User: Which surface of the DinB-like domain-containing protein from Deinococcus does this 73-residue minibinder cover?

Target: MTLKNELALSRPAALTPEIAMGLGMLQMARERTLRTVESLLPGSLDVLVNGHTIGSLLYHIALVELDWLYVEVKQEELPDWCTSLFPIEHRNSDDNLSQVLGDPLSKHLERLSRVRQELLQTYQNMTADDFAKPRSLSHYDVTPEWVLFHLLHHESLHFGQIQTLIRVAGLRDAEFRYLMS

Starting binder: RREAVRRRFEELRADPAARRKHLEKAIRLFRDFLPDFRPPSAGPSVPGAADLRPDDFKTDDDLELAVELVQKS

Computed backbone of the complex, before any changes:
Amino acid sequence: MTLKNELALSRPAALTPEIAMGLGMLQMARERTLRTVESLLPGSLDVLVNGHTIGSLLYHIALVELDWLYVEVKQEELPDWCTSLFPIEHRNSDDNLSQVLGDPLSKHLERLSRVRQELLQTYQNMTADDFAKPRSLSHYDVTPEWVLFHLLHHESLHFGQIQTLIRVAGLRDAEFRYLMS
Amino acid sequence: RREAVRRRFEELRADPAARRKHLEKAIRLFRDFLPDFRPPSAGPSVPGAADLRPDDFKTDDDLELAVELVQKS
């Protein structure tokens, strides 16, 4: 054992120091999400508690990141690969998150990773001026800087929901896994 | 994606009860995820999402914005 833990931010490479810091924060939040879900029992992603499943929340985290990246930051059409990864709309007719059932964890990780790859490519090459430059939409302006904070906030809130769902439904126990399979 | 927003917007324009229900849910989501949000038509007494009411969404543009941001929350 070492003498003490290090609580530090690891930063991806970027042209701009403040972007590297923001990407490091997103990376840390993602690492917490991934660590939380990587050891779940089979079938755990589809357990419904109070209108939510872990799988649907993972899909939503990825899709929200995709939408903010392409609609607000890049202002480009979604690339063709999105069709197969994101066949389901955000919400149903009651404005509840769409249920995303039956996908293995590996599929959810593919979504998260593929979108994050595009986000990293976009942000790592931004200048500080571009990072702070508003993108104009019909009803508001938004900066890439604000979008990074929003995505951090968004994932972190859903991370809390995922942890609560795991705890309430007992989704880490090996005996629980056996009984649920 | 824009098609899903437009479709939901048109449904809500046609159904006042569904519109109010949507806006009540939107306000709850915005309090969590967009606490500084105000629709463009909101008066100066509405500094952010904590003070929003459904009637603060006064125009079709306000409603379309709410539909879009609900999707992404």

Advisor: It covers a helical face of the target bearing Asp67, Trp68, Glu72, Trp146 and several histidines, plus the loop from Glu89 to Asn96 and a patch at His139 and Tyr140. All complexes here are modeled, so every binding outcome is a prediction, not a measurement.

Each trial is compared with the template, the best design so far. Swapped residues are the binder's, and the partners they touch are the target's.

User: Take p.Ala4Gly and p.Leu65Gly. Ala4 in helix 1 grazes Glu89, while Leu65 in helix 3 rests on His139 and Tyr140. What happens?

Advisor: The predicted effect is neutral, so the template stays. Gly4 has no lasting contact and Gly65 only brushes His139, but binder Glu64 now meets that histidine, perhaps compensating.

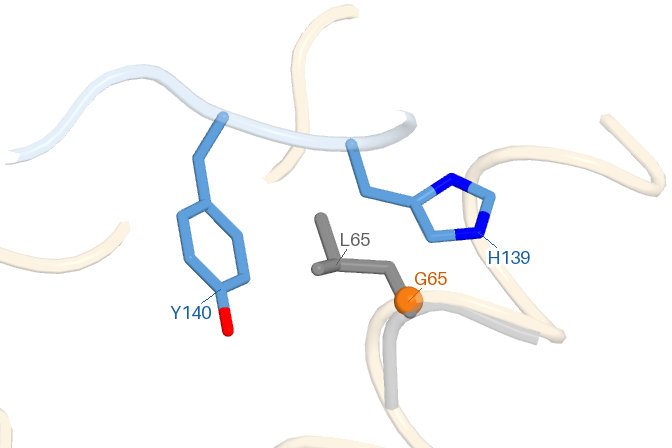
The p.Leu65Gly swap beside His139 and Tyr140, with old side chains gray, new ones orange and target residues blue. Dashes in these pictures mark polar contacts in a single prediction; some don't hold up in repeat predictions, and the text doesn't count them.

User: What about p.Arg7Lys, p.Phe33Tyr and p.Lys72Tyr? Arg7 pairs with Glu89, and Phe33 in helix 2 lies against His154, Leu157 and His158. Lys72, in the tail, touches Asp67 and Trp68 and salt-bridges Glu72.

Advisor: Their predicted effect is negative. Both tyrosines preserve the packing, but Lys7 lets go of Glu89 and Tyr72 offers Glu72 an uncharged hydrogen bond. Losing these charge pairs may be the cost.

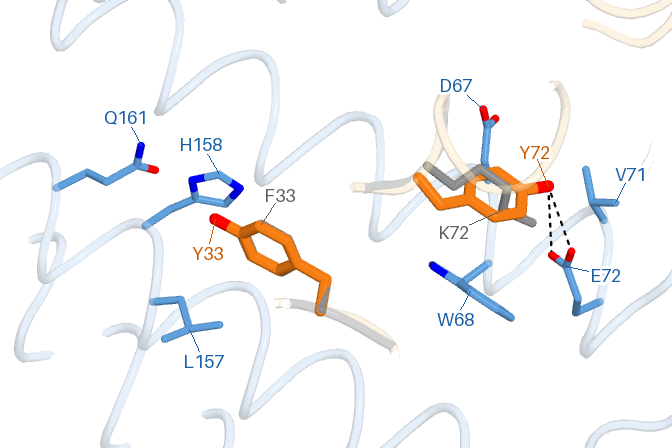
The p.Lys72Tyr and p.Phe33Tyr swaps near target Trp68, Glu72, Leu157 and His158.

User: And p.Lys25Met, p.Leu34Glu and p.Asp61Leu? Lys25 in helix 2 touches Asp95 and hydrogen-bonds to Asn96, loop residue Leu34 covers Trp146 and His150, and Asp61 meets His139.

Advisor: This trial is predicted to have a negative effect. Met25 loses Asn96, and Leu61 still touches His139. Glu34 hydrogen-bonds to His150 but puts a charge against Trp146, which probably prefers a nonpolar neighbor.

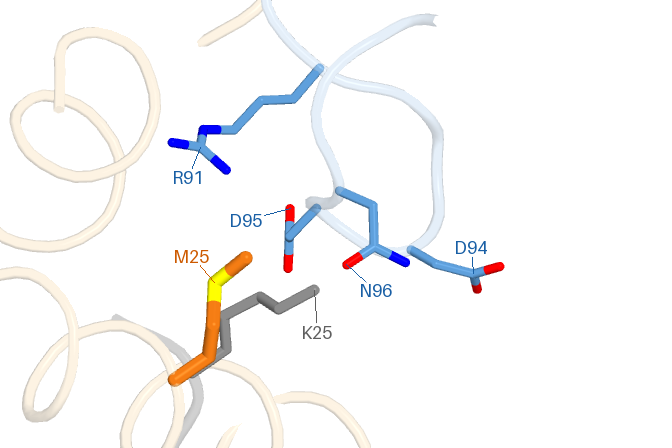
The p.Lys25Met swap beside target Asp95 and Asn96.

User: How do p.Arg7Leu, p.Leu65Thr and p.Lys72Gln fare? They replace the partners of Glu89, the His139 patch and Glu72.

Advisor: The predicted effect is strongly negative. No reliable binding arrangement emerges, so contacts cannot explain it, though removing positive charges that face acids is a plausible cause.

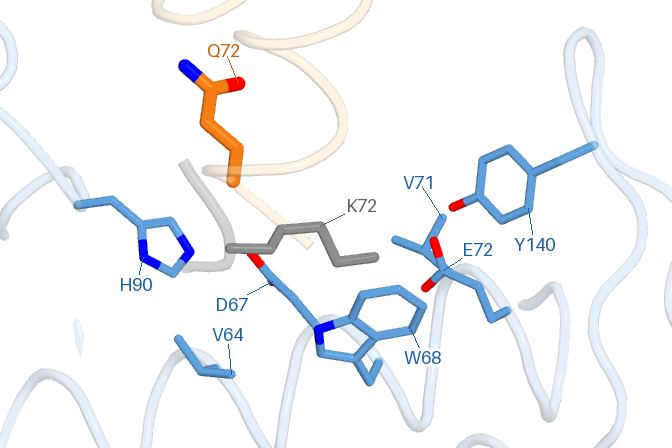
The p.Lys72Gln swap, overlaid on the earlier design's pose, near target Asp67, Trp68 and Glu72.

User: Consider p.Lys72Arg and p.Ser73Val. Lys72 pairs with Glu72, and the backbone of terminal Ser73 hydrogen-bonds to His60.

Advisor: Here the predicted effect is positive, and both swaps enter the template. Arg72 salt-bridges Asp67 as well as Glu72, touches Val71 and makes backbone hydrogen bonds with Trp68 and His150. Val73 adds a backbone bond to Arg91, while binder Arg7 releases Glu89. Arginine's broad charged group may suit the neighboring acids, although neither swap is tested alone.

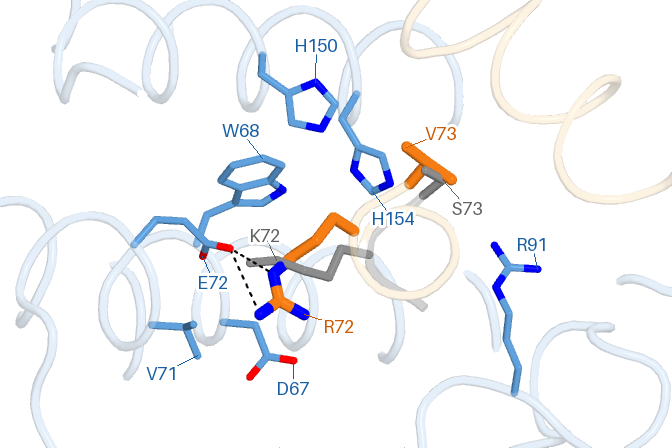
The p.Lys72Arg and p.Ser73Val swaps among target Asp67, Trp68, Glu72 and Arg91.

User: What of p.Arg8Lys, p.Glu68Lys and p.Val73Ala? Arg8 in helix 1 holds Asp95 and the Ser93 backbone, Glu68 skims His139 and Tyr140, and Val73 bonds to His60 and Arg91.

Advisor: Predicted binding is about unchanged, and the template stands. Lys8 and Ala73 preserve those contacts. Lys68 gains Glu72 and Tyr140, but binder Arg72 loses its Asp67 bridge, possibly canceling the benefit.

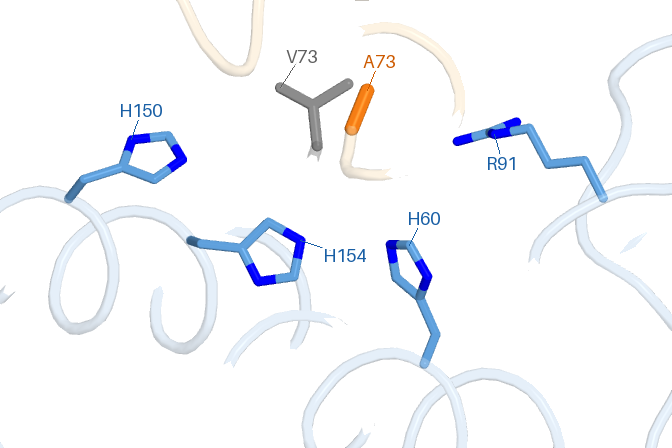
The p.Val73Ala swap near target His60 and Arg91.

User: Now p.Arg1His, p.Glu64Gln and p.Gln71Tyr? Arg1 salt-bridges Asp67. In helix 3, Glu64 hydrogen-bonds to His139 and Gln71 to His90, the latter through backbone.

Advisor: These come out neutral in the prediction and are dropped. His1 settles against Leu63, Leu78 and His90, while Gln64 and Tyr71 keep their packing without the hydrogen bonds. Binder Arg7 regains Glu89, so gains may balance losses.

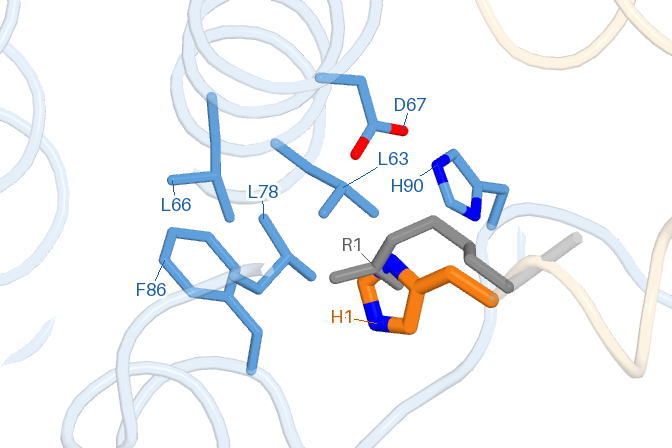
The p.Arg1His swap near target Leu63, Asp67, Leu78 and His90.

User: Suppose the swaps are p.Arg1Val, p.His22Asp and p.Leu69Tyr. Arg1 pairs with Asp67, His22 in helix 2 hydrogen-bonds to Asp95, and Leu69 in helix 3 leans on Tyr140.

Advisor: A large negative effect is predicted, with no dependable placement of the binder. Asp22 might repel Asp95, or the bulkier Tyr69 might fit poorly.

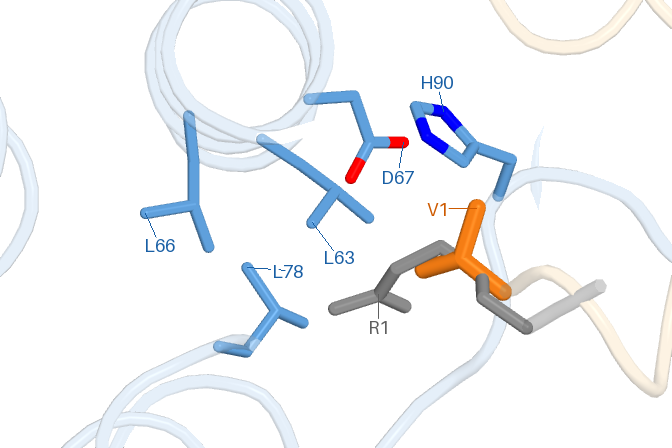
The p.Arg1Val swap near target Leu63, Asp67 and His90.

User: What follows from p.Arg1Lys, p.Glu64Thr and p.Leu69Asn, where the old residues contact Asp67, His139 and Tyr140, respectively?

Advisor: The effect on predicted binding is sharply negative. Lys1 keeps its salt bridge, but Thr64 and Asn69 disengage, and binder Arg72 loses its Asp67 bridge. Short polar side chains probably anchor helix 3 poorly here.

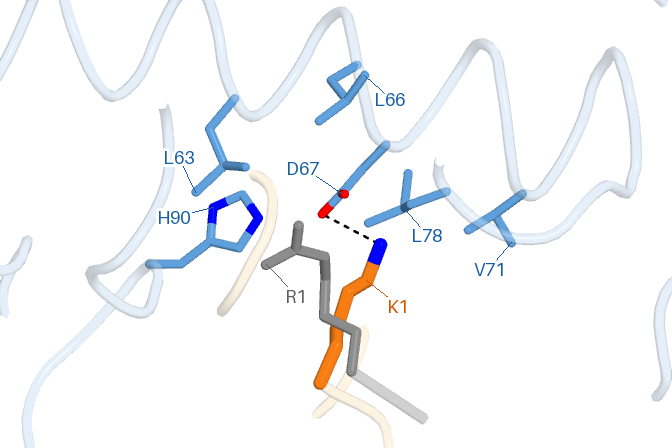
The p.Arg1Lys swap beside target Asp67 and Val71.

User: And p.Arg1Met, p.His22Phe and p.Gln71Asn, replacing partners of Asp67, Asp95 and His90?

Advisor: The prediction shows a positive effect, so the template takes all three. Met1 has no stable contact, Phe22 lies against Asp95 without a hydrogen bond, and Asn71 keeps the His90 contacts. Binder Ala4 gains Glu89 and Lys25 reaches the Asp94 backbone, but other contacts vanish, leaving no clear explanation.

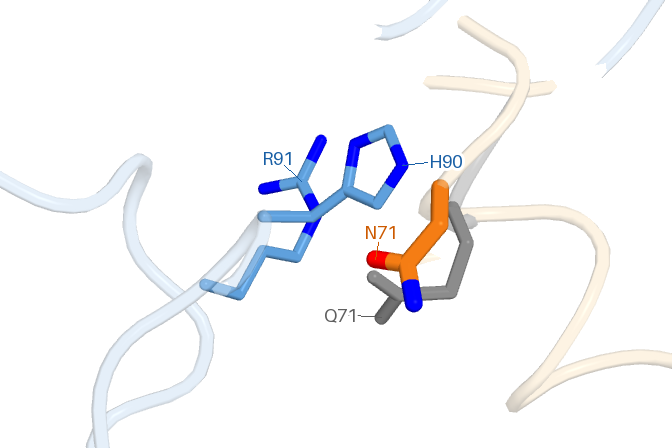
The p.Gln71Asn swap beside target His90 and Arg91.

User: How about p.Arg2Ser, p.Arg8Ser and p.Glu64Lys? Arg2 now pairs with Asp67, Arg8 holds Ser93 and Asp95, and Glu64 only grazes His139.

Advisor: Together they have a strongly negative predicted effect. Ser2 loses contact, Ser8 scarcely reaches Asp95, and Lys64 still grazes His139. The lost salt bridges are the likely cause, since serine is short and uncharged.

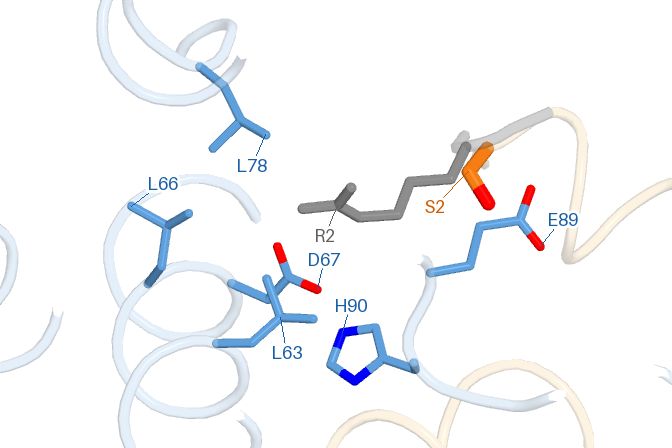
The p.Arg2Ser swap near target Asp67, Glu89 and His90.

User: Take p.Lys25Leu, p.Leu29Trp and p.Glu68Ile. Lys25 contacts Asp94, Asp95 and Asn96, Leu29 in helix 2 brushes Arg91, and Glu68 sits near the like-charged Glu72.

Advisor: Positive is the predicted effect, and these swaps join the template. Trp29 nestles among His52, Arg91, Leu97 and His158, its large ring apparently filling space that leucine leaves open. Leu25 retains only Asp95, and Ile68 removes a likely repulsion. The credit cannot be divided among them.

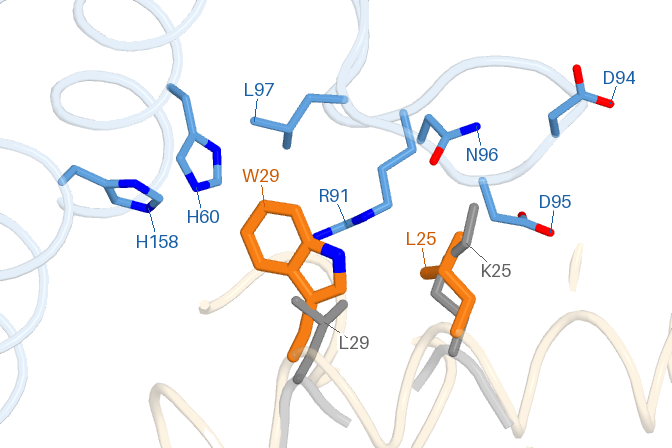
The p.Lys25Leu and p.Leu29Trp swaps near target Arg91, Asp95, Leu97 and His158.

User: What do p.Ala4His, p.Glu64Gln and p.Leu65Thr do? Ala4 touches Glu89, Glu64 again hydrogen-bonds to His139, and Leu65 covers His139 and Tyr140.

Advisor: Their predicted effect is negligible, so they are left out. His4 hydrogen-bonds to Glu89, Gln64 only packs, and Thr65 makes slight contact. Binder Asp61 and Ile68 form new contacts with His139, perhaps making up the difference.

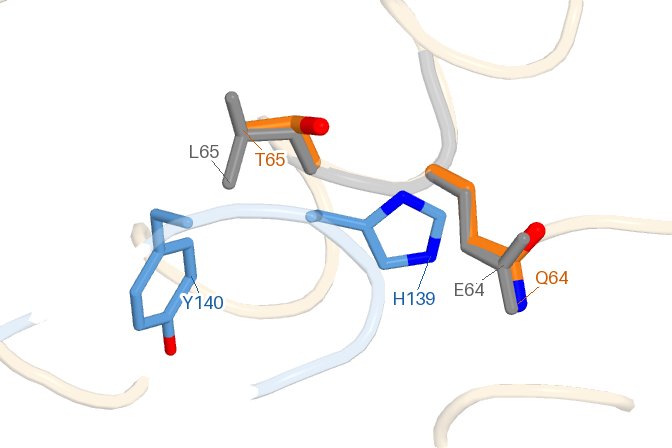
The p.Leu65Thr and p.Glu64Gln swaps beside target His139 and Tyr140.

User: And p.Arg8Gln, p.Glu64Lys and p.Leu65Met? Arg8 salt-bridges Asp95, while Glu64 and Leu65 sit on the His139 patch.

Advisor: The modeled effect is negative. Met65 packs like leucine, but Lys64 loses the hydrogen bond and binder Trp29 slips off Arg91. Gln8 merely hydrogen-bonds to Asp95, suggesting that the missing charge matters.

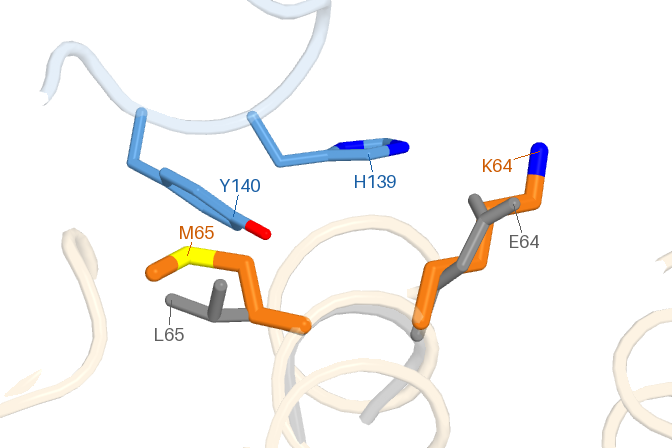
The p.Leu65Met and p.Glu64Lys swaps beside target His139 and Tyr140.

User: Consider p.Phe22Tyr, p.Trp29Glu and p.Arg72Asn. Phe22 rests on Asp95, Trp29 occupies the site by Leu97, and Arg72 bridges Asp67 and Glu72.

Advisor: For these, the predicted effect is heavily negative. Tyr22 keeps its contact, and Glu29 trades the ring's packing for a salt bridge to Arg91. Asn72 holds Trp68 and His150 but neither acid. The new charge pair probably cannot repay those losses.

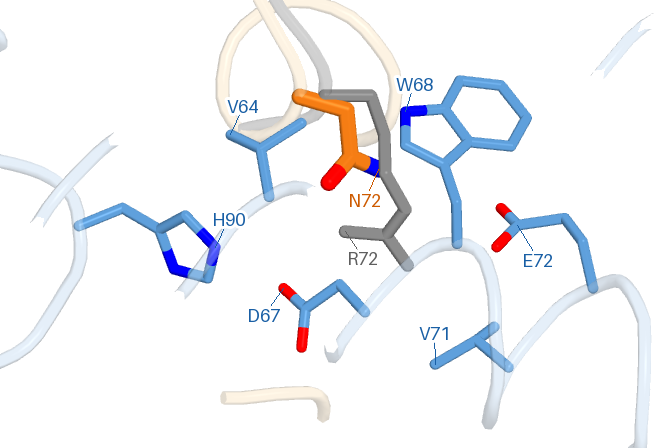
The p.Arg72Asn swap near target Asp67, Trp68 and Glu72.

User: What about p.Arg8His, p.Phe33Ser and p.Val70Trp? Arg8 pairs with Asp95, Phe33 covers His154, Leu157 and His158, and Val70 in helix 3 contacts Arg91.

Advisor: The prediction is a large negative effect. His8 only hydrogen-bonds to Asp95, and Ser33 exchanges its packing for a backbone bond to His153. Trp70 keeps Arg91 and reaches Asp95, possibly displacing binder Phe22, which loses that contact. Each could contribute.

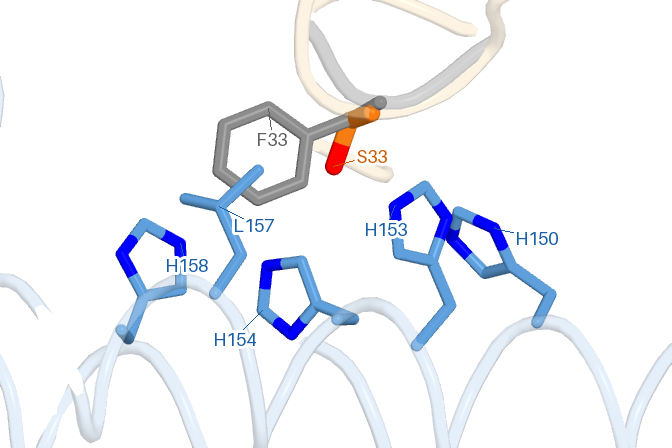
The p.Phe33Ser swap near target His154, Leu157 and His158.

User: Which design is best overall, and what does this target want?

Advisor: The best carries p.Arg1Met, p.His22Phe, p.Lys25Leu, p.Leu29Trp, p.Glu68Ile, p.Gln71Asn, p.Lys72Arg and p.Ser73Val. Their predicted effect over the start is strongly positive, with a confidently modeled interface.

Final binder: MREAVRRRFEELRADPAARRKFLELAIRWFRDFLPDFRPPSAGPSVPGAADLRPDDFKTDDDLELAVILVNRV

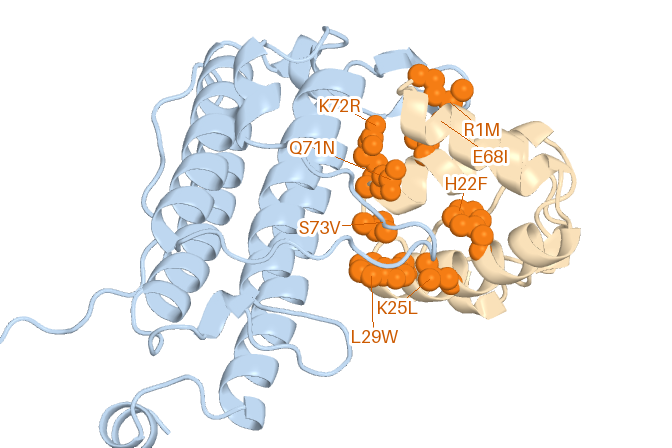
The whole final complex, with the target pale blue, the binder pale orange and side chains that differ from the start as orange spheres.

Since swaps come in groups, preferences at single positions are inferences. The predictions favor positive charge at binder position 8, facing Asp95, and arginine at 72, spanning Asp67 and Glu72. They favor large rings on helix 2: Trp29 by His52, Arg91, Leu97 and His158, and Phe33 over His154 and Leu157. Nonpolar side chains suit 22 and 25 against Asp95, 34 against Trp146, and 69 against Tyr140. Backbone hydrogen bonds at 70, 71 and 73 secure the binder's end to Arg91, His90 and His60, while positions 1, 4 and 65 appear tolerant.

The predictions argue against neutralizing 8 or 72, placing acids at 22, 29 or 34, and putting small polar residues at 33 or 69.